The target is a bacterial HMA domain-containing protein: MTKYTLVVDGMMCGMCESHVNDAVRKAFPVKKVTSSHSRKQTVVVAEEPIDEARLRQVIDATGYTVQSVSCEPYEKKGLFSWGK

The starting binder is a nanobody, numbered sequentially along its chain: EVQLVESGGGLVQPGGSLRLSCAASGVTGEIVTGGWFRQAPGKGREFVATHLSLDGEERTNYADSVKGRFTISRDNAGNSVYLQMNSLRAEDTAVYYCLFILYDKSGRGPFNNYWGQGTQVTVSS

The predicted pose of the binder on its target:
């Protein structure tokens, strides 16, 4: 899995966070998306790599600003710790 | 049913100006985002500008390629969004699509995206 961490400017409330999350879920087959207005951050976890330029465009369409995107390999720790 | 009507496209010389309009009818919720995207021949659809109004907060965004030349504005009463395009260049030639994002203020419904059919802008001498 791949984890994308986006710095997103302009989210001011919980409805702003829901707006960004909905936009990402509609556009991509993600495992998880969470947004925090206090941290200026959206985290996206996807099974398959997604196009960072398209991810940025999807969030820009909401009216919030993507300031940066980083990605890293992601593996859920709880699954790894079960009886292996 | 929500319907978007775009207007204001056309043929203009480099350095000229156009004003695009997009009006929504059949709106039963709150318009939280009005914006413009464009698609040039052989390219993908790209972001141009948005105006966001949500929870008393307002925000405008522009693509770097249009900053200082384009201005987005919104008529809250008329359910309309406008794009004033100045100092037009050949690379601004594209089909321009308006976008509205609606939120149902009477419920907890999702945000819904609505796209216009597009209006052609051609910048050529």
């Amino acid at each position: 899995m791949t984890k994308y961490t986006l710095v997103v400017d302009g989210m001011m409330c919980g409805m702003c966070e829901s707006h960004v999350n909905d936009a990402v879920r509609k556009a991509f087959p993600v495992k998880k998306v969470t947004s925090s207005h206090s941290r200026k951050q959206t985290v996206v976890v996807a099974e398959e790599p997604i196009d960072e330029a398209r991810l940025r465009q999807v969030i820009d369409a909401t009216g919030y600003t993507v300031q940066s995107v980083s990605c890293e390999p992601y593996e859920k720790k709880g699954l790894f710790s079960w009886g292996k | 049913e929500v319907q978007l009507v775009e207007s204001g496209g056309g043929l203009v010389q480099p350095g000229g100006s156009l004003r695009l309009s997009c009006a929504a009818s059949g709106v039963t919720g709150e318009i939280v985002t009005g914006g413009w995207f464009r698609q040039a021949p052989g390219k993908g659809r790209e972001f141009v500008a948005t105006h966001l109004s949500l929870d008393g907060e307002e925000r405008t965004n522009y693509a770097d390629s249009v900053k200082g030349r384009f201005t987005i504005s919104r008529d809250n009463a008329g359910n309309s969004v406008y794009l004033q395009m100045n100092s037009l260049r050949a690379e601004d030639t594209a089909v321009y699509y308006c976008l509205f994002i609606l939120y149902d203020k009477s419920g907890r419904g999702p945000f819904n995206n609505y796209w216009g059919q597009g209006t052609q802008v051609t910048v050529s001498s």

All structures and outcomes below are computed predictions about the binding interface, not measurements.

Trial 1 makes the mutation T50S in the binder's CDR2. The starting design has no reliable modelled pose, so no contacts can be assigned to T50. The variant is predicted to associate with the target more readily, and it becomes the reference, the best design so far and the basis for further mutation. S50 hydrogen bonds to the backbone of target D60 and packs against target A61, near the end of a helix. Serine keeps the hydroxyl of threonine but sheds its methyl group, which may ease a close approach to the backbone.

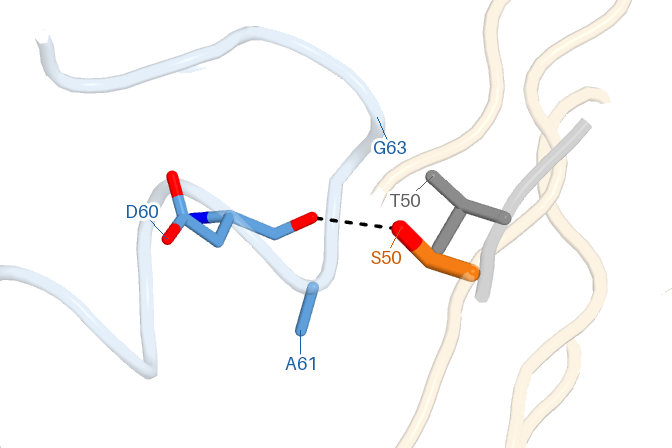
T50S is shown near target D60, A61 and G63, with the old side chain in gray, the new one in orange and target residues in blue. Throughout, dashed lines are the polar contacts of just the one model drawn; the text follows the consensus of the predictions, so the two can differ.

Trial 2 tests L52V in CDR2, where the leucine rests on the target's loop residues G63 and Y64. The variant probably binds far more loosely than the reference, and L52 stays. The model no longer settles on a pose. Valine is also hydrophobic, but it is shorter and branches closer to the backbone, so it may be unable to cover this loop.

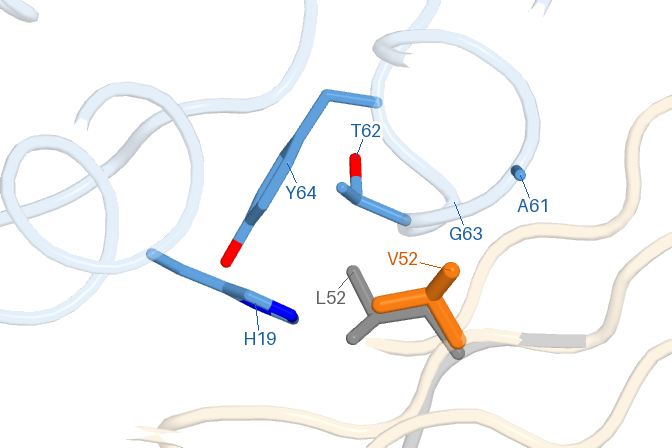
L52V is overlaid on the earlier pose, near target T62, G63 and Y64.

Trial 3 pairs V32L in CDR1 with S50Q. V32 only grazes target H19, while S50 holds the backbone of target D60 and touches A61. Predicted affinity falls sharply, and both mutations are discarded. No dependable pose emerges. Glutamine can form hydrogen bonds, but its polar group may reach too far for this spot. The leucine could also contribute to the loss.

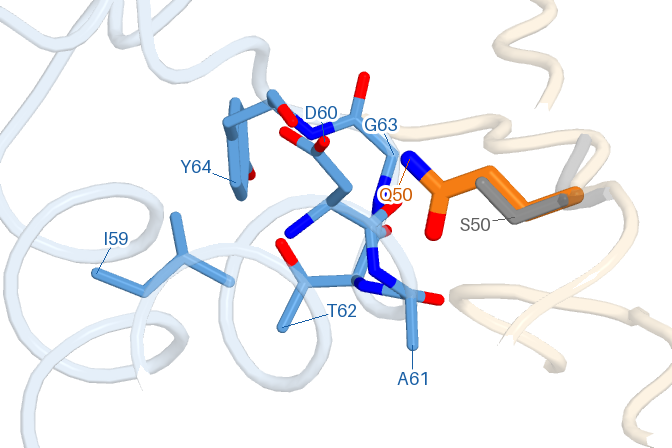
S50Q is overlaid on the earlier pose, near target D60, A61 and T62.

Trial 4 changes the same serine alone, with S50W replacing the hydroxyl that meets target D60. Modelled binding seems much weaker than for the reference, so S50 remains. The variant cannot be placed on the target with confidence. The likely cause is crowding, since a space that suits serine against the end of a helix would hardly admit an indole ring.

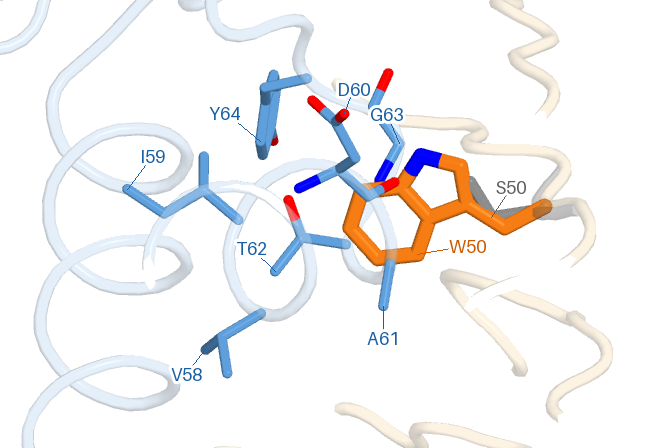
S50W is overlaid on the earlier pose, among target residues V58 to Y64.

Trial 5 combines V32T and S50G, altering the binder's light touch on target H19 and its contact with D60 and A61. The computed verdict is a large loss, and the reference stands. The pose is uncertain. Glycine cannot crowd anything, but it has no hydroxyl to offer the target backbone, so small size may not be enough at position 50. The simultaneous change at position 32 leaves that reading tentative.

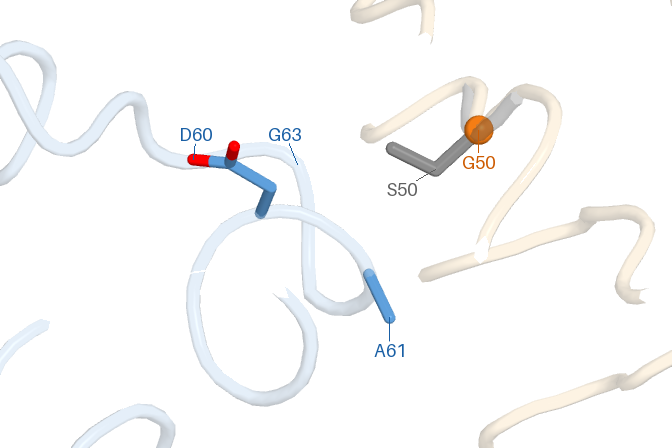
S50G is overlaid on the earlier pose, near target D60, A61 and G63.

Trial 6 introduces L52E at the leucine lying against target G63 and Y64. The mutation is predicted to be strongly unfavorable and is dropped. It yields no trustworthy pose. Burying a carboxylate against glycine and tyrosine would probably cost hydration without supplying a compensating charge. Together with the valine result, this suggests that position 52 needs both nonpolar character and sufficient reach.

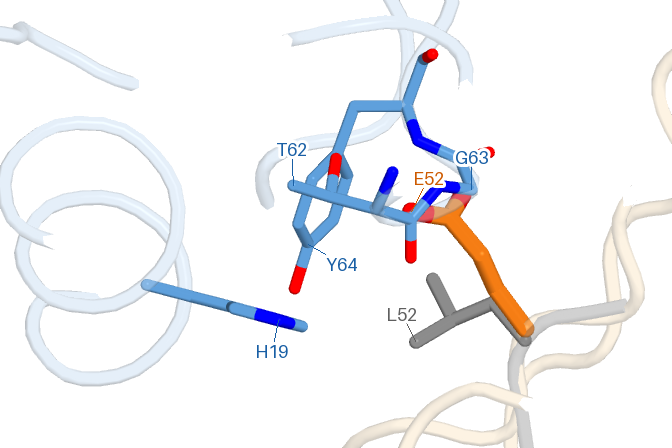
L52E is overlaid on the earlier pose, near target H19, G63 and Y64.

Trial 7 makes S50Y and R59Y, both in CDR2. S50 sits against target D60 and A61. R59 forms a salt bridge with target D9, hydrogen bonds to T65 and the backbones of D9 and G63, and packs on G10. The variant is expected to associate far less readily than the reference, and neither mutation is kept. No clear pose is found. A ring at position 50 is probably too bulky, and tyrosine at 59 cannot pair charges with the aspartate. Either could account for the result.

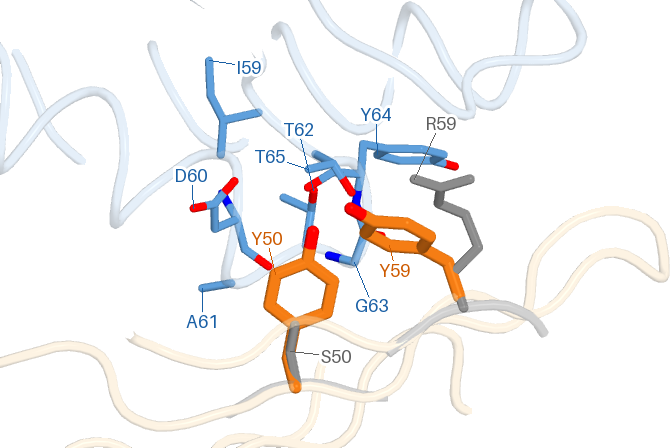
S50Y and R59Y are overlaid on the earlier pose, near target residues I59 to T65.

Trial 8 turns to CDR3 with I101L. The isoleucine packs against target H19 and T62, which lie on different helices. Computed affinity drops steeply, so I101 is retained. The model loses its defined pose. Because the two residues are isomers, shape is the likely issue: moving the branch away from the β-carbon may spoil the fit or alter the local conformation of CDR3.

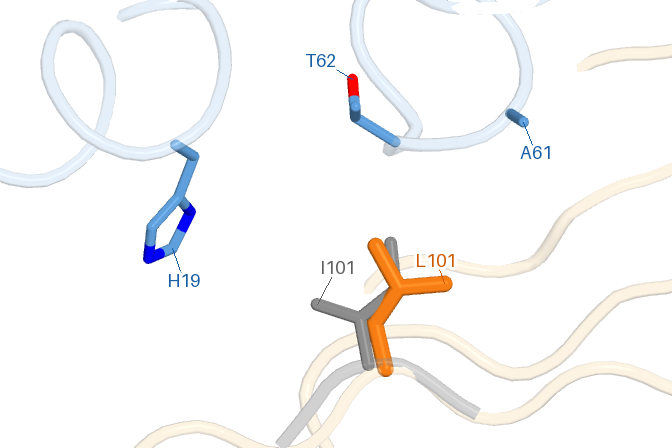
I101L is shown near target H19, A61 and T62.

Trial 9 tests G109P in CDR3, at a glycine with no consistent target contact. Predicted binding strength seems higher, and the variant becomes the reference. P109 packs on target D22. Nearby, the backbone of binder F111 gains a hydrogen bond to D22, and binder N112 now packs on target K26. Proline restricts the backbone where glycine leaves it free, so it may hold the loop in a shape that presents its neighbors to this helix.

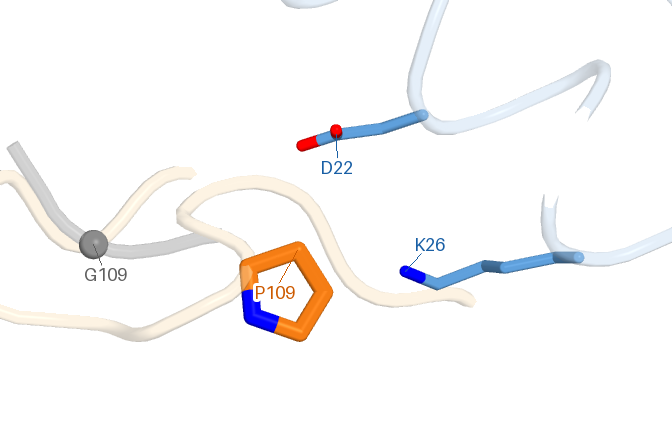
G109P is shown near target D22 and K26, with the earlier binder overlaid on the new pose.

Trial 10 makes T33W in CDR1. The threonine packs on target T62 and hydrogen bonds to its backbone. The variant is probably a much looser binder than the reference, and T33 stays. Its placement on the target is unresolved. As at position 50, a large ring replaces a small hydroxyl residue close to the target backbone, plausibly breaking the hydrogen bond and pushing the surfaces apart.

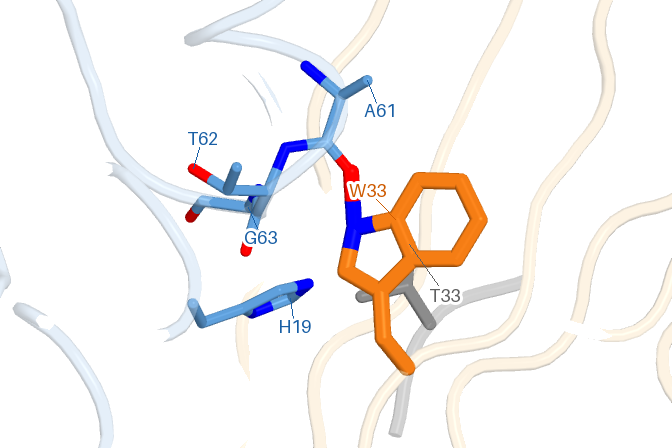
T33W is shown near target H19, A61, T62 and G63.

Trial 11 combines E57Y in CDR2 with L99F in CDR3. Binder E57 just brushes target M12, and L99 makes similarly faint contact with target A61. The computed verdict is a gain, and both mutations enter the reference. Y57 packs on the target's loop residues G10 and M12 and hydrogen bonds to the G10 backbone, while F99 packs on A61. Each ring appears to fill space that was loosely occupied, though the benefit cannot be divided between them.

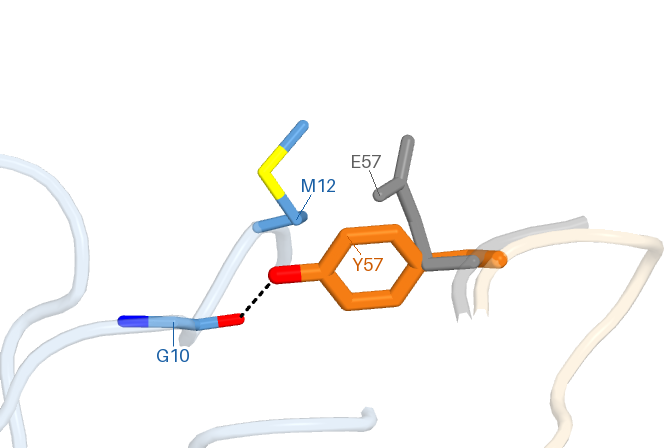
E57Y is shown beside target G10 and M12.

Trial 12 tests S50H with F99W. Both original residues pack on target A61, and S50 also bonds to the D60 backbone. The pair is predicted to be highly unfavorable, leaving the reference unchanged. No convincing pose remains. Enlarging both side chains around the same alanine probably overfills the site. Since tryptophan alone at position 50 is already poorly tolerated, the histidine may be enough to explain the loss, and F99W cannot be judged separately.

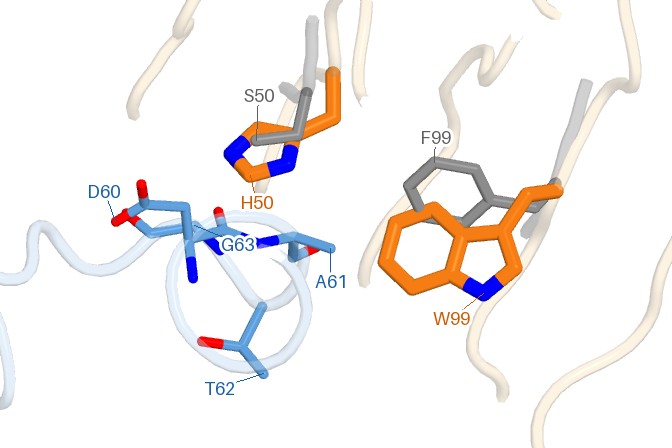
S50H and F99W are shown near target D60, A61, T62 and G63.

Trial 13 restores two starting residues with S50T and P109G. S50 contacts target D60 and A61, and P109 now lies only lightly against target D22 and K26. The variant is predicted to associate less readily than the reference, so serine and proline are kept. T50 makes the same contacts as serine, while G109 makes no lasting ones. Elsewhere, binder R59 loses its packing on target G63, binder N61 its hydrogen bond to the G63 backbone, and binder I101 its packing on target T62. The extra methyl, the freer loop or both may shift how the binder sits.

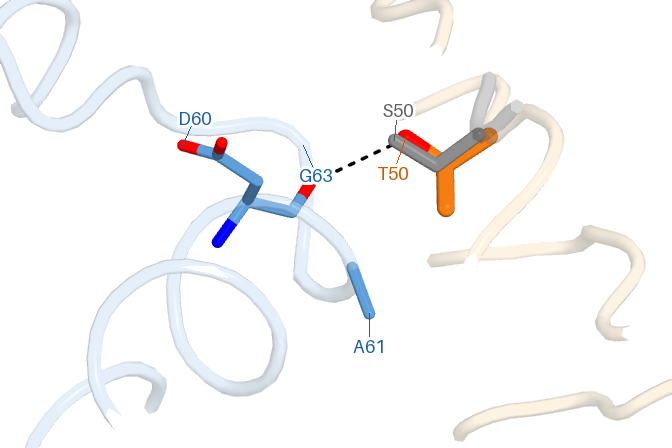
S50T is shown near target D60, A61 and G63.

Trial 14 makes F111L and N112F in CDR3. F111 spreads across target M15, S18, H19 and D22, with its backbone hydrogen bonded to D22, and N112 hydrogen bonds to target K26. Binding is probably looser than for the reference, and the pair is set aside. L111 packs only on H19, its backbone now bonding to K26, and F112 scarcely meets that lysine. Leucine seems unable to cover the helix as the ring does, although losing the asparagine's hydrogen bond may matter too.

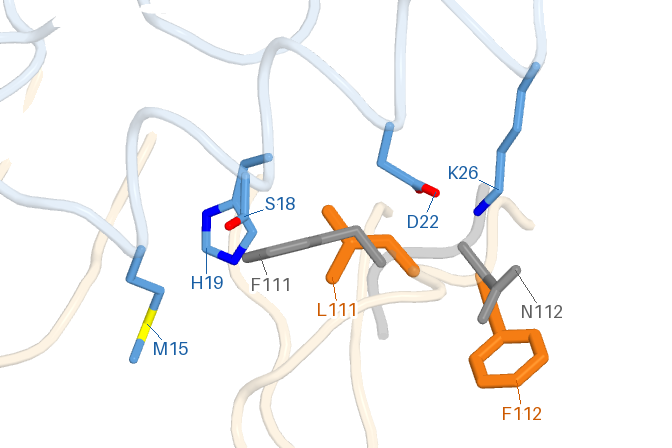
F111L and N112F are shown near target M15, S18, H19, D22 and K26.

Trial 15 introduces D55G in CDR2, where the aspartate has no persistent contact with the target. Predicted affinity is about the same, and the reference keeps D55. The glycine makes no regular contact either. This position appears to lie outside the interface, where removing a charge has little consequence.

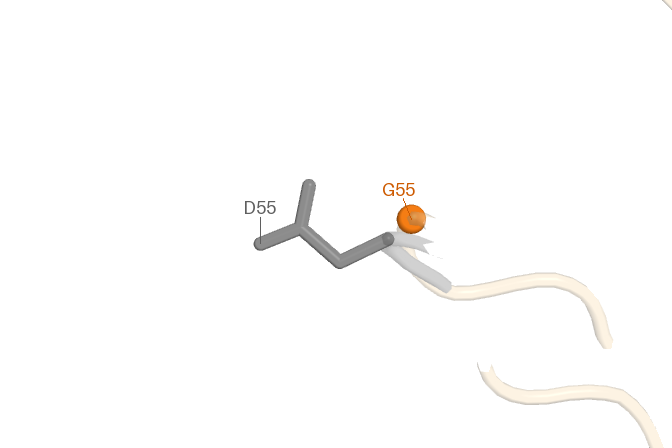
D55G is shown with no target residue close enough to be drawn.

Trial 16 pairs L54T with R59Y in CDR2. L54 packs on target M15, and R59 links target D9, G10, G63 and T65 through its salt bridge, packing and hydrogen bonds. Modelled binding strength seems far below that of the reference, and both original residues stay. The complex has no well-defined pose. Threonine offers the methionine less nonpolar surface, and tyrosine removes the positive charge facing D9. Both trials containing R59Y fare badly, which suggests that the arginine matters, but neither isolates it.

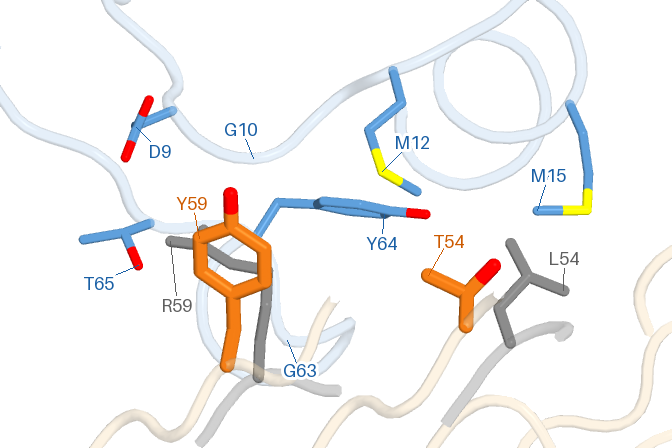
L54T and R59Y are shown near target D9, G10, M15, G63 and T65.

Trial 17 tests N113S in CDR3, at an asparagine that only skims target K26. The computed verdict is neutral, and the mutation is not carried forward. S113 touches the lysine just as lightly. Exchanging one small polar side chain for another apparently leaves this edge of the interface as it was.

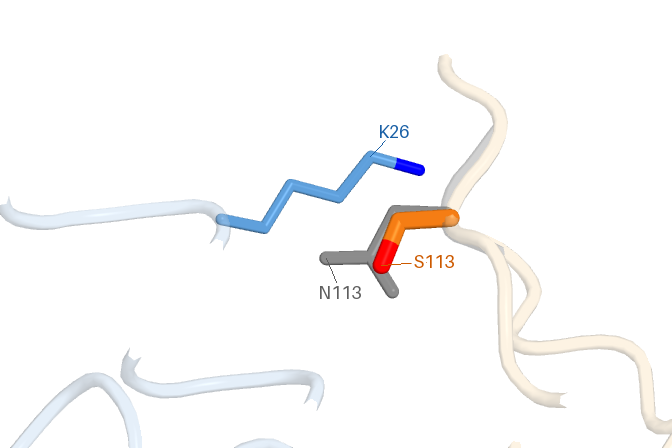
N113S is shown beside target K26.

Trial 18 combines I101T and N113F in CDR3. In the current reference, I101 packs on target T62 and N113 is marginally in contact with target K26. The pair is predicted to be favorable and becomes the new reference. T101 packs on target H19, and F113 lies against target D22, A23 and K26. The ring plausibly covers helix surface that asparagine and serine hardly reach. Threonine keeps the β-branch of isoleucine, which may explain why it is accommodated where leucine is not, but its own contribution is unknown.

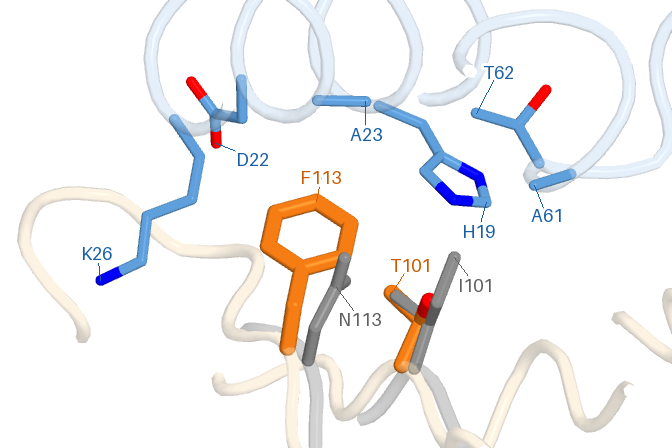
I101T and N113F are shown near target H19, D22, A23, K26 and T62.

Trial 19 makes P110R in CDR3, where the proline has only glancing contact with target D22. The variant is expected to associate about as readily as the reference, so P110 remains. R110 also hardly touches D22 and forms no salt bridge, despite their opposite charges. Binder V32 gains packing on target H19, and binder T101 gains a hydrogen bond to it. The contacts do not explain why these additions bring no net benefit.

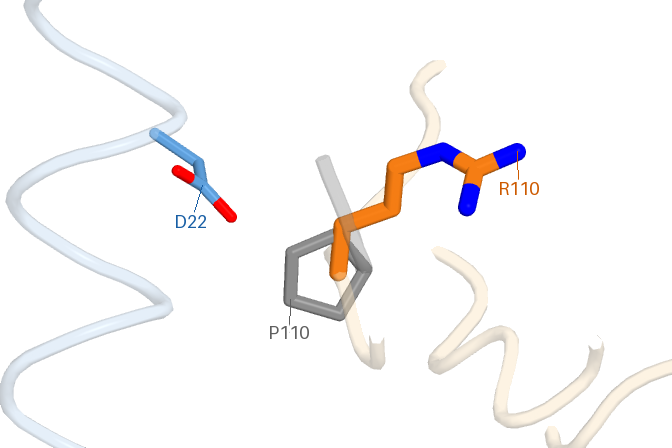
P110R is shown beside target D22.

The best design overall comes from trial 18 and carries T50S, E57Y, L99F, I101T, G109P and N113F. It is predicted to bind far better than the starting design, with moderate confidence in its modelled interface.

Its sequence is: EVQLVESGGGLVQPGGSLRLSCAASGVTGEIVTGGWFRQAPGKGREFVASHLSLDGYERTNYADSVKGRFTISRDNAGNSVYLQMNSLRAEDTAVYYCFFTLYDKSGRPPFNFYWGQGTQVTVSS

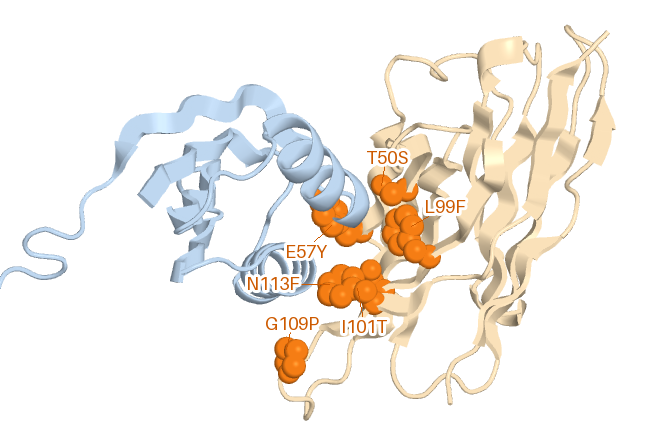
The final complex is shown with the target in pale blue, the binder in pale orange and the side chains that differ from the start as orange spheres.

Around target D60 to Y64, the predictions favor small hydroxyl residues that can reach the backbone, namely binder S50 and T33, with nonpolar packing beside them. Binder L52 covers target G63 and Y64, and binder F99 joins framework residues F37 and F47 on target A61. Framework N61 adds hydrogen bonds to the target backbone here, although the framework positions are untested. Toward the target's strands and neighboring loop, the favored design has a long, positively charged R59 facing target D9 and an aromatic Y57 over target G10 and M12.

Along the target helix from M15 to K26, the predictions favor broad, mostly aromatic coverage by binder F111 and F113, with L54 and Y103 on target M15. A β-branched residue appears to suit binder position 101, and proline at 109 probably helps shape CDR3. Positions 55 and 110 tolerate the substitutions tried.

The predictions argue against bulky residues at binder positions 33 and 50, a shorter or acidic residue at 52, and leucine at 101. Less certainly, they discourage removing the hydroxyl at 50, the charge at 59 or the ring at 111. They favor adding rings where a side chain only just reaches the target, while preserving the size and chemistry of residues that already fit closely.